Editing a minibinder against a Paenibacillus NlpC/P60 family protein

The starting design, a 90-residue minibinder, sat with its sheet against strands and loops of its target, an NlpC/P60 family protein from Paenibacillus.

Target sequence: MKKTLKASLIAATMMVTSAGVMGAFPHPTEAAASTSTATKIVSTAKTYIGKVKYKYSTRDPQHLTFDCSSFTEFVFAKQGIDLPWGSKAQAKVGTFVSKANLKPGDLVFFSVGTPGRIDHVGVYVGNNQFISNTKSSGVVINPMNSGYWKNRYITGRRV

Starting design: MTEEYVEEVAEIVYKKVFGGELLDKEKYEPRIYINEEEDIAQVFAYEKGASEDNPLSRLNIHKIDDGKFIVEVYYEDGTSEAIEFFVEEQ

This is the structural model for those sequences.
């Protein structure tokens, strides 16, 4: 007997619209002044803007020369997180995160030439923006909701 | 996730969200892409003659486990929503 799909509308876009409930600042009210790993990943990635050379299939931290996934691998390694090399392999780590639930430090995955194929990876930095090492511009921040990447977004992962 | 399941999920979503209009193949040109692991699929709906950069909608379909899918619906205006699907065995 074939499986039957039954749809249940349980989640909507509004399930992540908590800004009005949290007031002006969802500031850390936890007592310890700890810096999150996610915050460190984002800040580390930003320090490499203008400093990294893009080269396909390359993982060379000595010369700061990477492809997209070896750059994310390099950045995450500084926080003790070992990512595999390869955007498709990185798309399998951690847990799925919907676009609406992305937080800074999450991995974000895109197609480039072939629709539906994961060919590019970066790090979400908030405000529908991500940082990645690109062939054309090196390490750069790009929007996800406009321009080249808008219709290329595929999935997100939280490590 | 087979192409057959992706078509079934897309049909359900388009009926629920768009009233079934995007299923009219005389007006619209759908395209389906499924990754090699068959746990992620994308469905793009185009008005016939539209640029490949200007879909009317796209669905990002994620198989979370054997009984659960999440579908992200992306609208032309850039807004989106997520829908959870559950598979019932007969």
């Amino acid at each position: 007997m074939k499986k039957t799909l039954k749809a249940s509308l349980i989640a909507a876009t509004m399930m992540v619209t908590s800004a009005g409930v949290m007031g002006a600042f969802p500031h850390p009210t936890e007592a310890a002044a700890s810096t999150s790993t996610a915050t460190k990943i984002v800040s580390t990635a930003k320090t490499y803007i203008g400093k990294v050379k893009y080269k396909y299939s390359t993982r060379d931290p000595q010369h700061l020369t990477f492809d997209c996934s070896s750059f994310t691998e390099f950045v995450f390694a500084k926080q003790g997180i070992d990512l595999p090399w390869g955007s498709k392999a990185q798309a399998k780590v951690g847990t799925f995160v919907s676009k609406a639930n992305l937080k800074p430090g999450d991995l974000v995955f895109f197609s480039v030439g072939t629709p539906g194929r994961i060919d590019h990876v970066g790090v979400y930095v908030g405000n529908n923006q991500f940082i990645s090492n690109t062939k054309s511009s090196g390490v750069v921040i790009n929007p996800m909701n406009s321009g080249y990447w808008k219709n290329r977004y595929i999935t997100g992962r939280r490590v | 996730m087979t192409e057959e399941y992706v078509e079934e999920v897309a049909e359900i979503v388009y009926k629920k969200v768009f009233g079934g209009e995007l299923l009219d193949k005389e007006k619209y040109e759908p395209r389906i892409y499924i990754n090699e692991e068959e746990d992620i699929a994308q469905v793009f709906a185009y008005e016939k003659g539209a640029s490949e950069d200007n879909p009317l909608s796209r669905l990002n379909i994620h198989k979370i486990d054997d009984g659960k899918f999440i579908v992200e619906v992306y609208y032309e205006d850039g807004t989106s929503e997520a829908i959870e699907f559950f598979v019932e065995e007969q």

Binder Q42, R58, N60 and E72 hydrogen-bonded to target backbone, binder H62, I64 and I70 covered target F96, and the binder's tail followed the target's N-terminus. All structures, and each edit's effect on binding, came from computation rather than measurement. Each candidate was made from and compared with the baseline, the best design so far.

The first candidate was V9->Y/E76->T/E81->G. Helix residue V9 had grazed target L5, loop residue E76 had grazed target K150, and strand residue E81 had no steady partner. Predicted binding was essentially unchanged, so the baseline stayed. Y9 rested on target L5, but the tail's contacts seemed merely reshuffled.

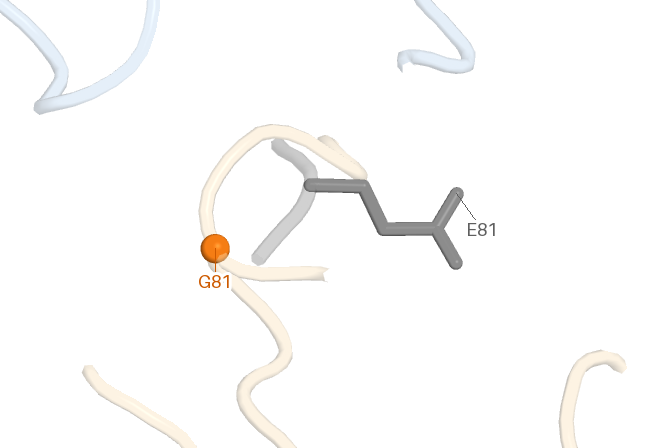
E81->G, with the old side chain gray and the new orange; target residues, otherwise blue, are too distant to appear. Here and below, any dashes link polar atoms that lie close in one sampled model; a bond that most other predictions lack is treated as absent in the text.

In K16->V/F86->E/V87->E, helix residue K16 had brushed target L9, while tail residues F86 and V87 lay against target I10, K3 and L5. Predicted binding was reduced. E87 formed a salt bridge with target K3, which perhaps could not repay the lost hydrophobic contact with target I10.

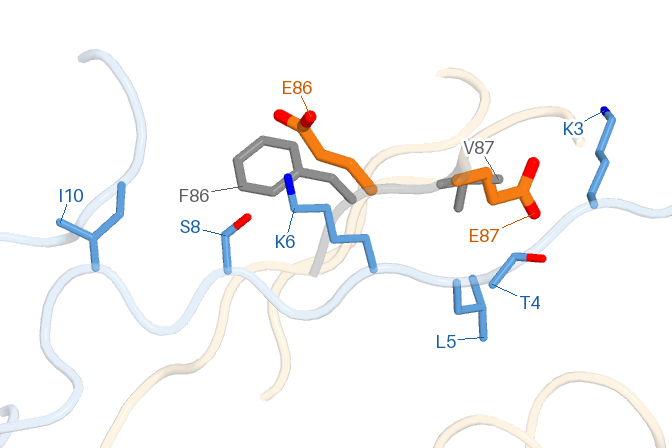
F86->E/V87->E beside target K3, L5, K6 and I10.

Next came the strand edits Q42->T/F44->L/I83->F. Q42 had bonded to the backbone of target G116 and Y153, F44 had grazed target N151, and I83 had touched target L9. Predicted binding was about unchanged, and the edits were dropped. The shorter T42 lost both bonds, possibly offset by L44 reaching target P115 and F83 reaching target A11.

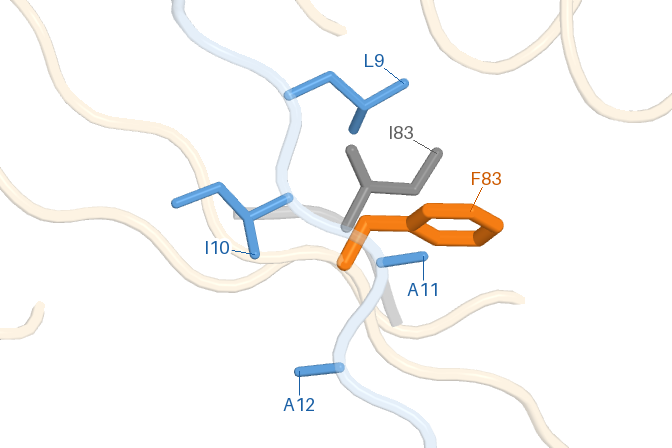
I83->F beside target L9 and A11.

With I64->M/Y74->H/E76->K, strand residues I64 and Y74 had contacted target F96 and K99 respectively, and E76 had skimmed target K150. The combination was computed to be favorable and became the baseline. M64 and H74 kept those partners, H74 added target Y153, and the K76 backbone bonded to target K150. A broader hold on that loop may have helped, though no edit was isolated.

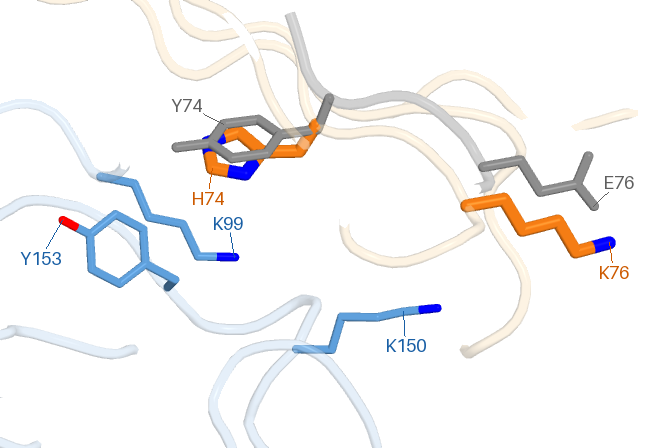
Y74->H/E76->K beside target K99, K150 and Y153.

E8->Q/D53->E/E72->R altered a helix contact with target L5, a faint loop contact with target N151, and a strand residue touching target S98 and bonding to target K99's backbone. It was predicted to diminish binding sharply. No reliable pose emerged; placing a positive charge beside that lysine is one plausible cause.

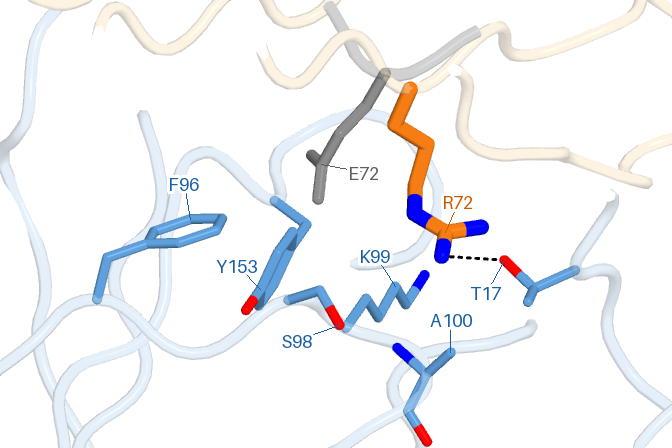
E72->R beside target S98, K99 and A100.

In L23->N/N35->L/F85->L, loop residue L23 had no steady partner, loop residue N35 had grazed target G116, and strand residue F85 had covered target A7 and L9. Predicted binding was improved, and all three edits were carried forward. L85 kept only target A7, while L35 settled against target G116, I118 and I154. Leucine probably suited those isoleucines better than a polar amide did.

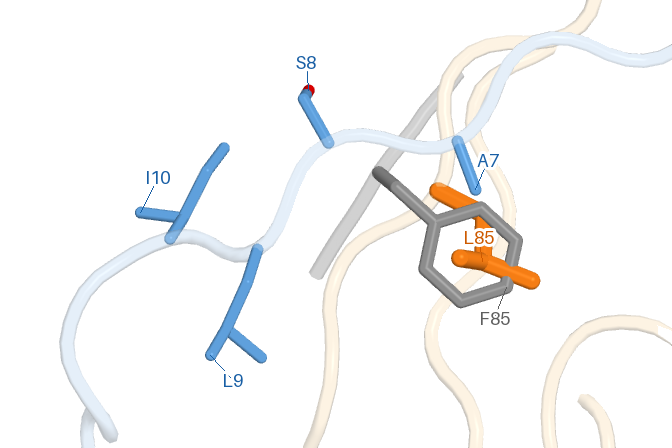
F85->L beside target A7 and L9.

F44->L/D53->E/E89->A replaced two residues grazing target N151 and a tail glutamate salt-bridged to target K3. Predicted binding was greatly reduced. There was no dependable pose to explain why, although F44->L had been tolerated earlier and D53->E had now appeared in two such collapses.

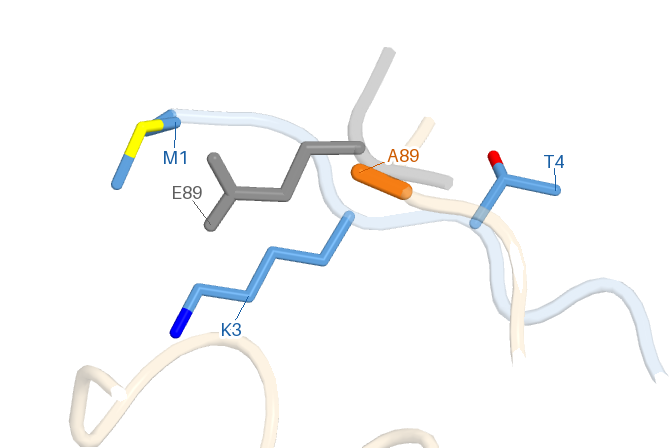
E89->A, overlaid on the earlier pose, beside target M1, K3 and T4.

Where the last strand met the tail, E84->D/L85->K/F86->L changed residues resting on target I10 and A7. Predicted binding was roughly unchanged, leaving the baseline in place. The pose shifted and all three lost steady contact, suggesting that this packing was dispensable.

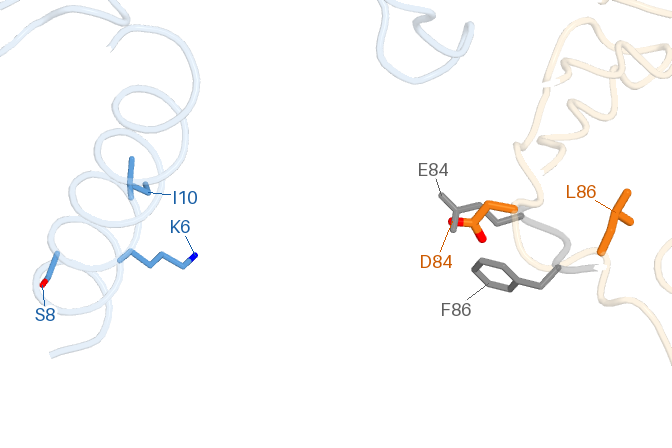
E84->D/F86->L beside target K6, S8 and I10.

In N60->D/A82->V/E89->P, strand residue N60 had bonded to the backbone of target Y153 and I154, strand residue A82 had brushed target A12 to M14 and S98, and E89 had paired with target K3. This was computed to be strongly unfavorable. The pose became uncertain, perhaps because aspartate cannot donate hydrogen bonds as asparagine's amide does.

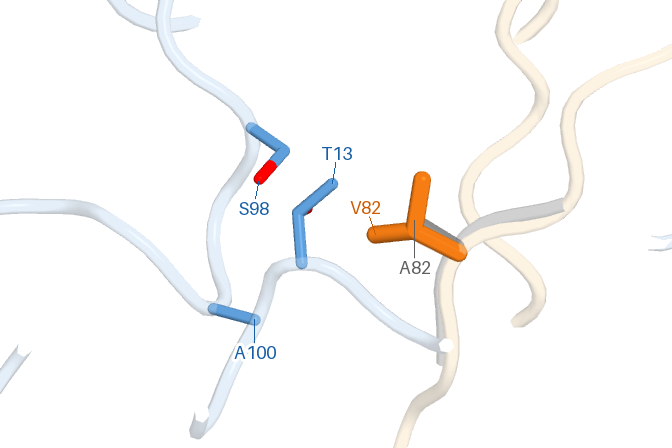
A82->V, overlaid on the earlier pose, beside target T13, S98 and A100.

For E8->R/S57->A/A82->P, E8 had touched target L5, strand residue S57 had no steady partner, and A82 had those same light contacts. The candidate was predicted to boost binding and became the baseline. In a shifted pose, P82 grazed target S98 and A100, while R8 and A57 held nothing steadily. The contacts did not explain the gain.

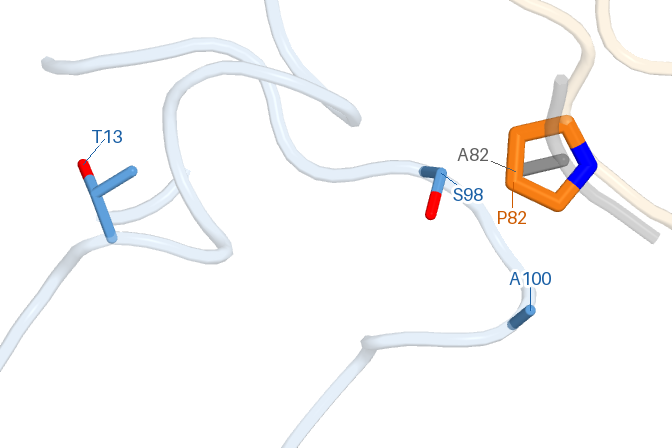
A82->P beside target T13, S98 and A100.

On the sheet, N60->T/H62->F/S80->F replaced the backbone-bonding asparagine, a histidine touching target F96 and bonding to target T155, and a serine grazing target K99 and A100. Predicted binding was much reduced. Both phenylalanines packed against the old partners, but the pose moved and positions 60 and 62 lost their hydrogen bonds, which packing apparently could not replace.

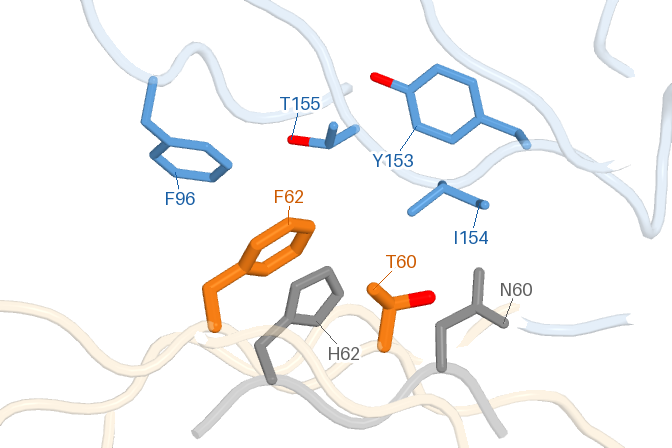
H62->F/N60->T beside target F96, Y153, I154 and T155.

V17->F/H62->F/K68->F changed the same histidine, plus a helix and a strand residue without steady partners. It was computed to be highly unfavorable. F62 touched target T155 without bonding, the pose shifted, and binder M64 left target F96. That cast suspicion on H62->F without isolating it.

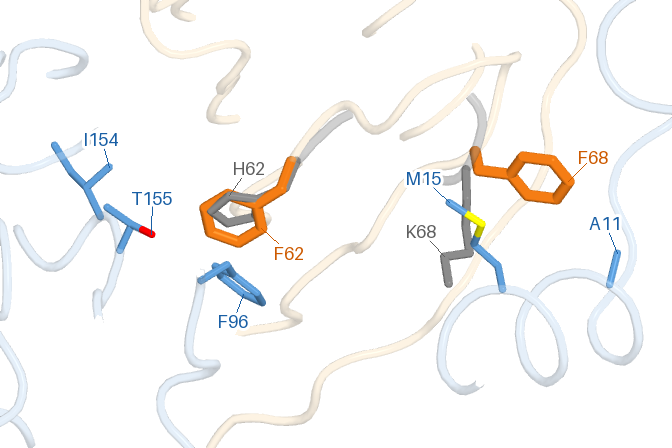
H62->F/K68->F beside target F96, I154 and T155.

In L35->S/E72->V/K76->W, L35 had covered the target's isoleucine patch, E72 had held target S98 and K99, and K76 had bonded to target K150. The edits were predicted to diminish binding severely. No trustworthy pose remained, plausibly because serine offers little hydrophobic surface and valine's side chain cannot hydrogen-bond.

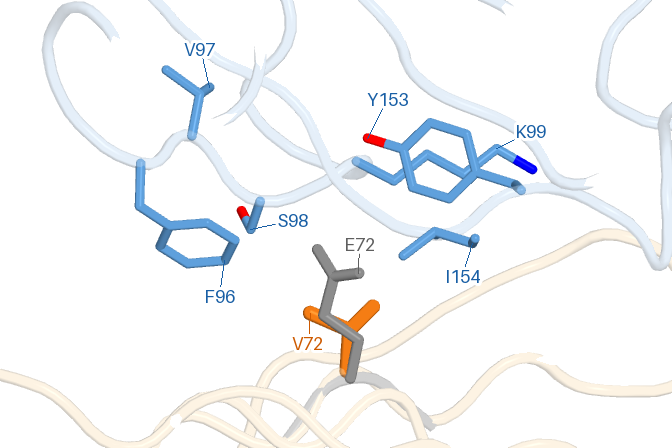
E72->V, overlaid on the earlier pose, beside target S98, K99 and Y153.

I12->L/L35->F/E37->A involved a helix residue without steady contact, the same leucine, and a loop glutamate lying against target K92. Predicted binding was sharply reduced. F35 kept the patch and added target R117, but A37 only grazed the lysine and binder Q42 lost its bond to target G116. The larger ring may have displaced the sheet.

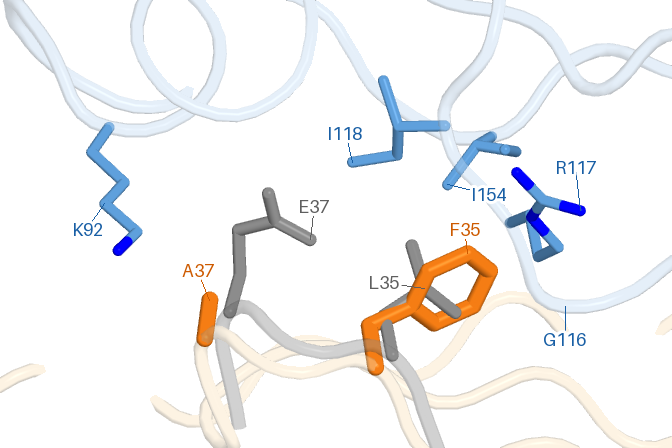
L35->F/E37->A beside target K92, G116, R117, I118 and I154.

The loop edits E36->Y/E37->Q/K76->Q changed residues contacting target K88, K92 and K150 respectively. They were computed to be very unfavorable. Both glutamines kept their contacts, but the pose shifted, Y36 lost its partner and binder L35 left target I154. Removing two acids near the target's lysines probably weakened electrostatic attraction.

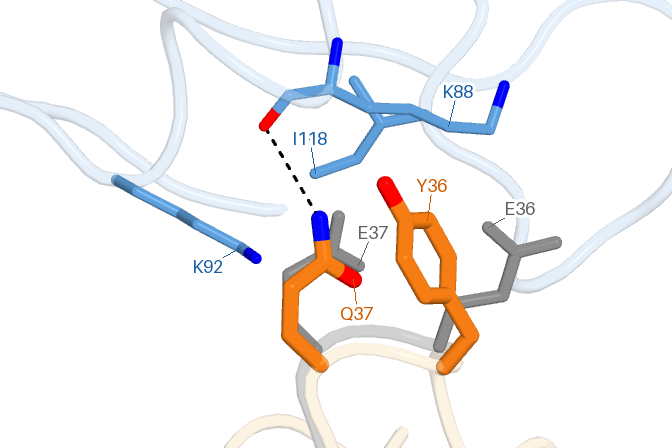
E37->Q/E36->Y beside target K88, K92 and I118.

With L35->D/H74->W/F86->Y, L35 had sat on the isoleucine patch, H74 had touched target K99 and Y153, and F86 by then had no steady partner. Predicted binding was greatly reduced. The pose moved, with W74 keeping its partners and D35 abandoning the patch for a salt bridge with target K92, likely a poor trade for hydrophobic burial.

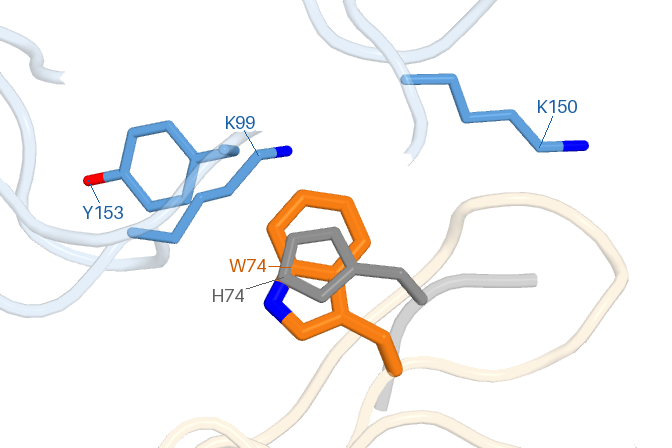
H74->W beside target K99, K150 and Y153.

In R58->Q/E72->F/L85->F, strand residue R58 had bonded to target N151 and the backbone of target K150 and Y153, E72 had bonded to target K99, and L85 had no steady contact. This was predicted to diminish binding drastically. No pose was reliable, perhaps because two polar anchors were replaced at once.

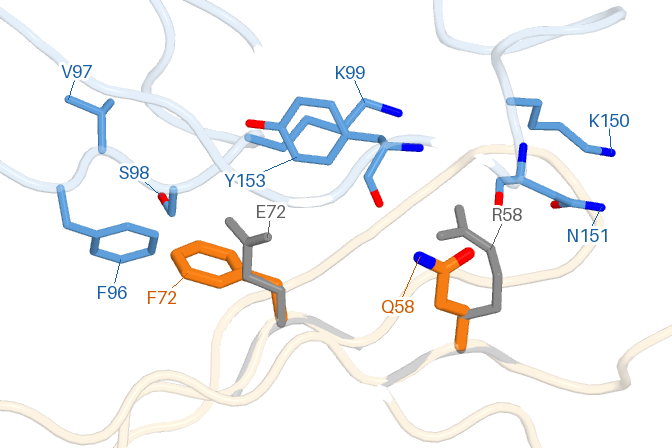
E72->F/R58->Q, overlaid on the earlier pose, beside target K99, K150, N151 and Y153.

M64->A/E84->K/F86->Y changed the methionine on target F96 and two C-terminal residues without steady partners. It was computed to be strongly unfavorable. In a shifted pose, K84 and Y86 paired backbones with target I10 and S8, but A64 lost target F96, which probably mattered more.

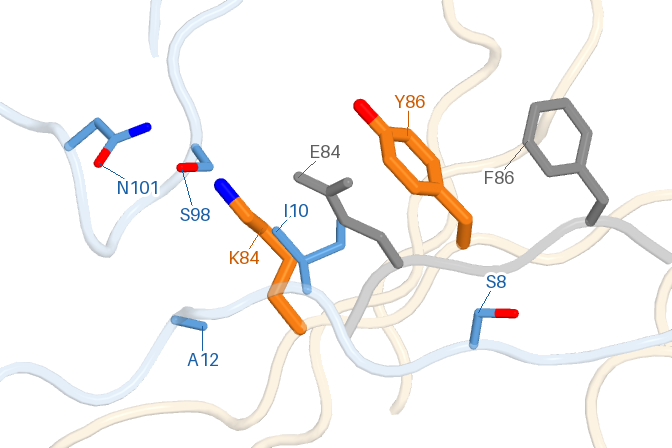
E84->K/F86->Y beside target S8, I10 and A12.

The best design overall came from the tenth candidate and carried E8->R/L23->N/N35->L/S57->A/I64->M/Y74->H/E76->K/A82->P/F85->L. Its predicted binding was greatly improved over the start, with a confidently modelled interface.

Final design: MTEEYVERVAEIVYKKVFGGELNDKEKYEPRIYILEEEDIAQVFAYEKGASEDNPLARLNIHKMDDGKFIVEVHYKDGTSEPIELFVEEQ

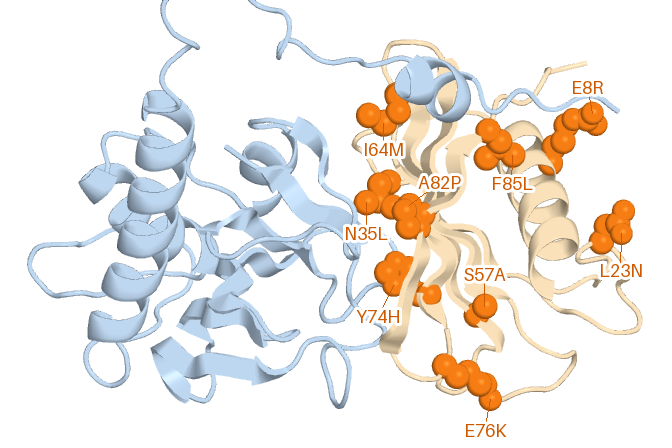
The final complex, with the target pale blue, the binder pale orange and side chains differing from the start as orange spheres.

For this target, the predictions favor a sheet whose polar side chains reach exposed backbone: binder Q42, R58, N60 and E72, bonding to target G116, K150, Y153, I154 and K99. Around them they favor leucine at 35 for target I118 and I154, sizeable hydrophobic residues at 64 and 70 for target F96, histidines at 62 and 74, and acids at 36 and 37 near target K88 and K92. Since edits came in groups, these preferences are inferences. The predictions argue against polar or aromatic residues at 35, phenylalanine at 62, and trading away the sheet's hydrogen bonds or F96 packing, even for extra contacts with the target's N-terminus.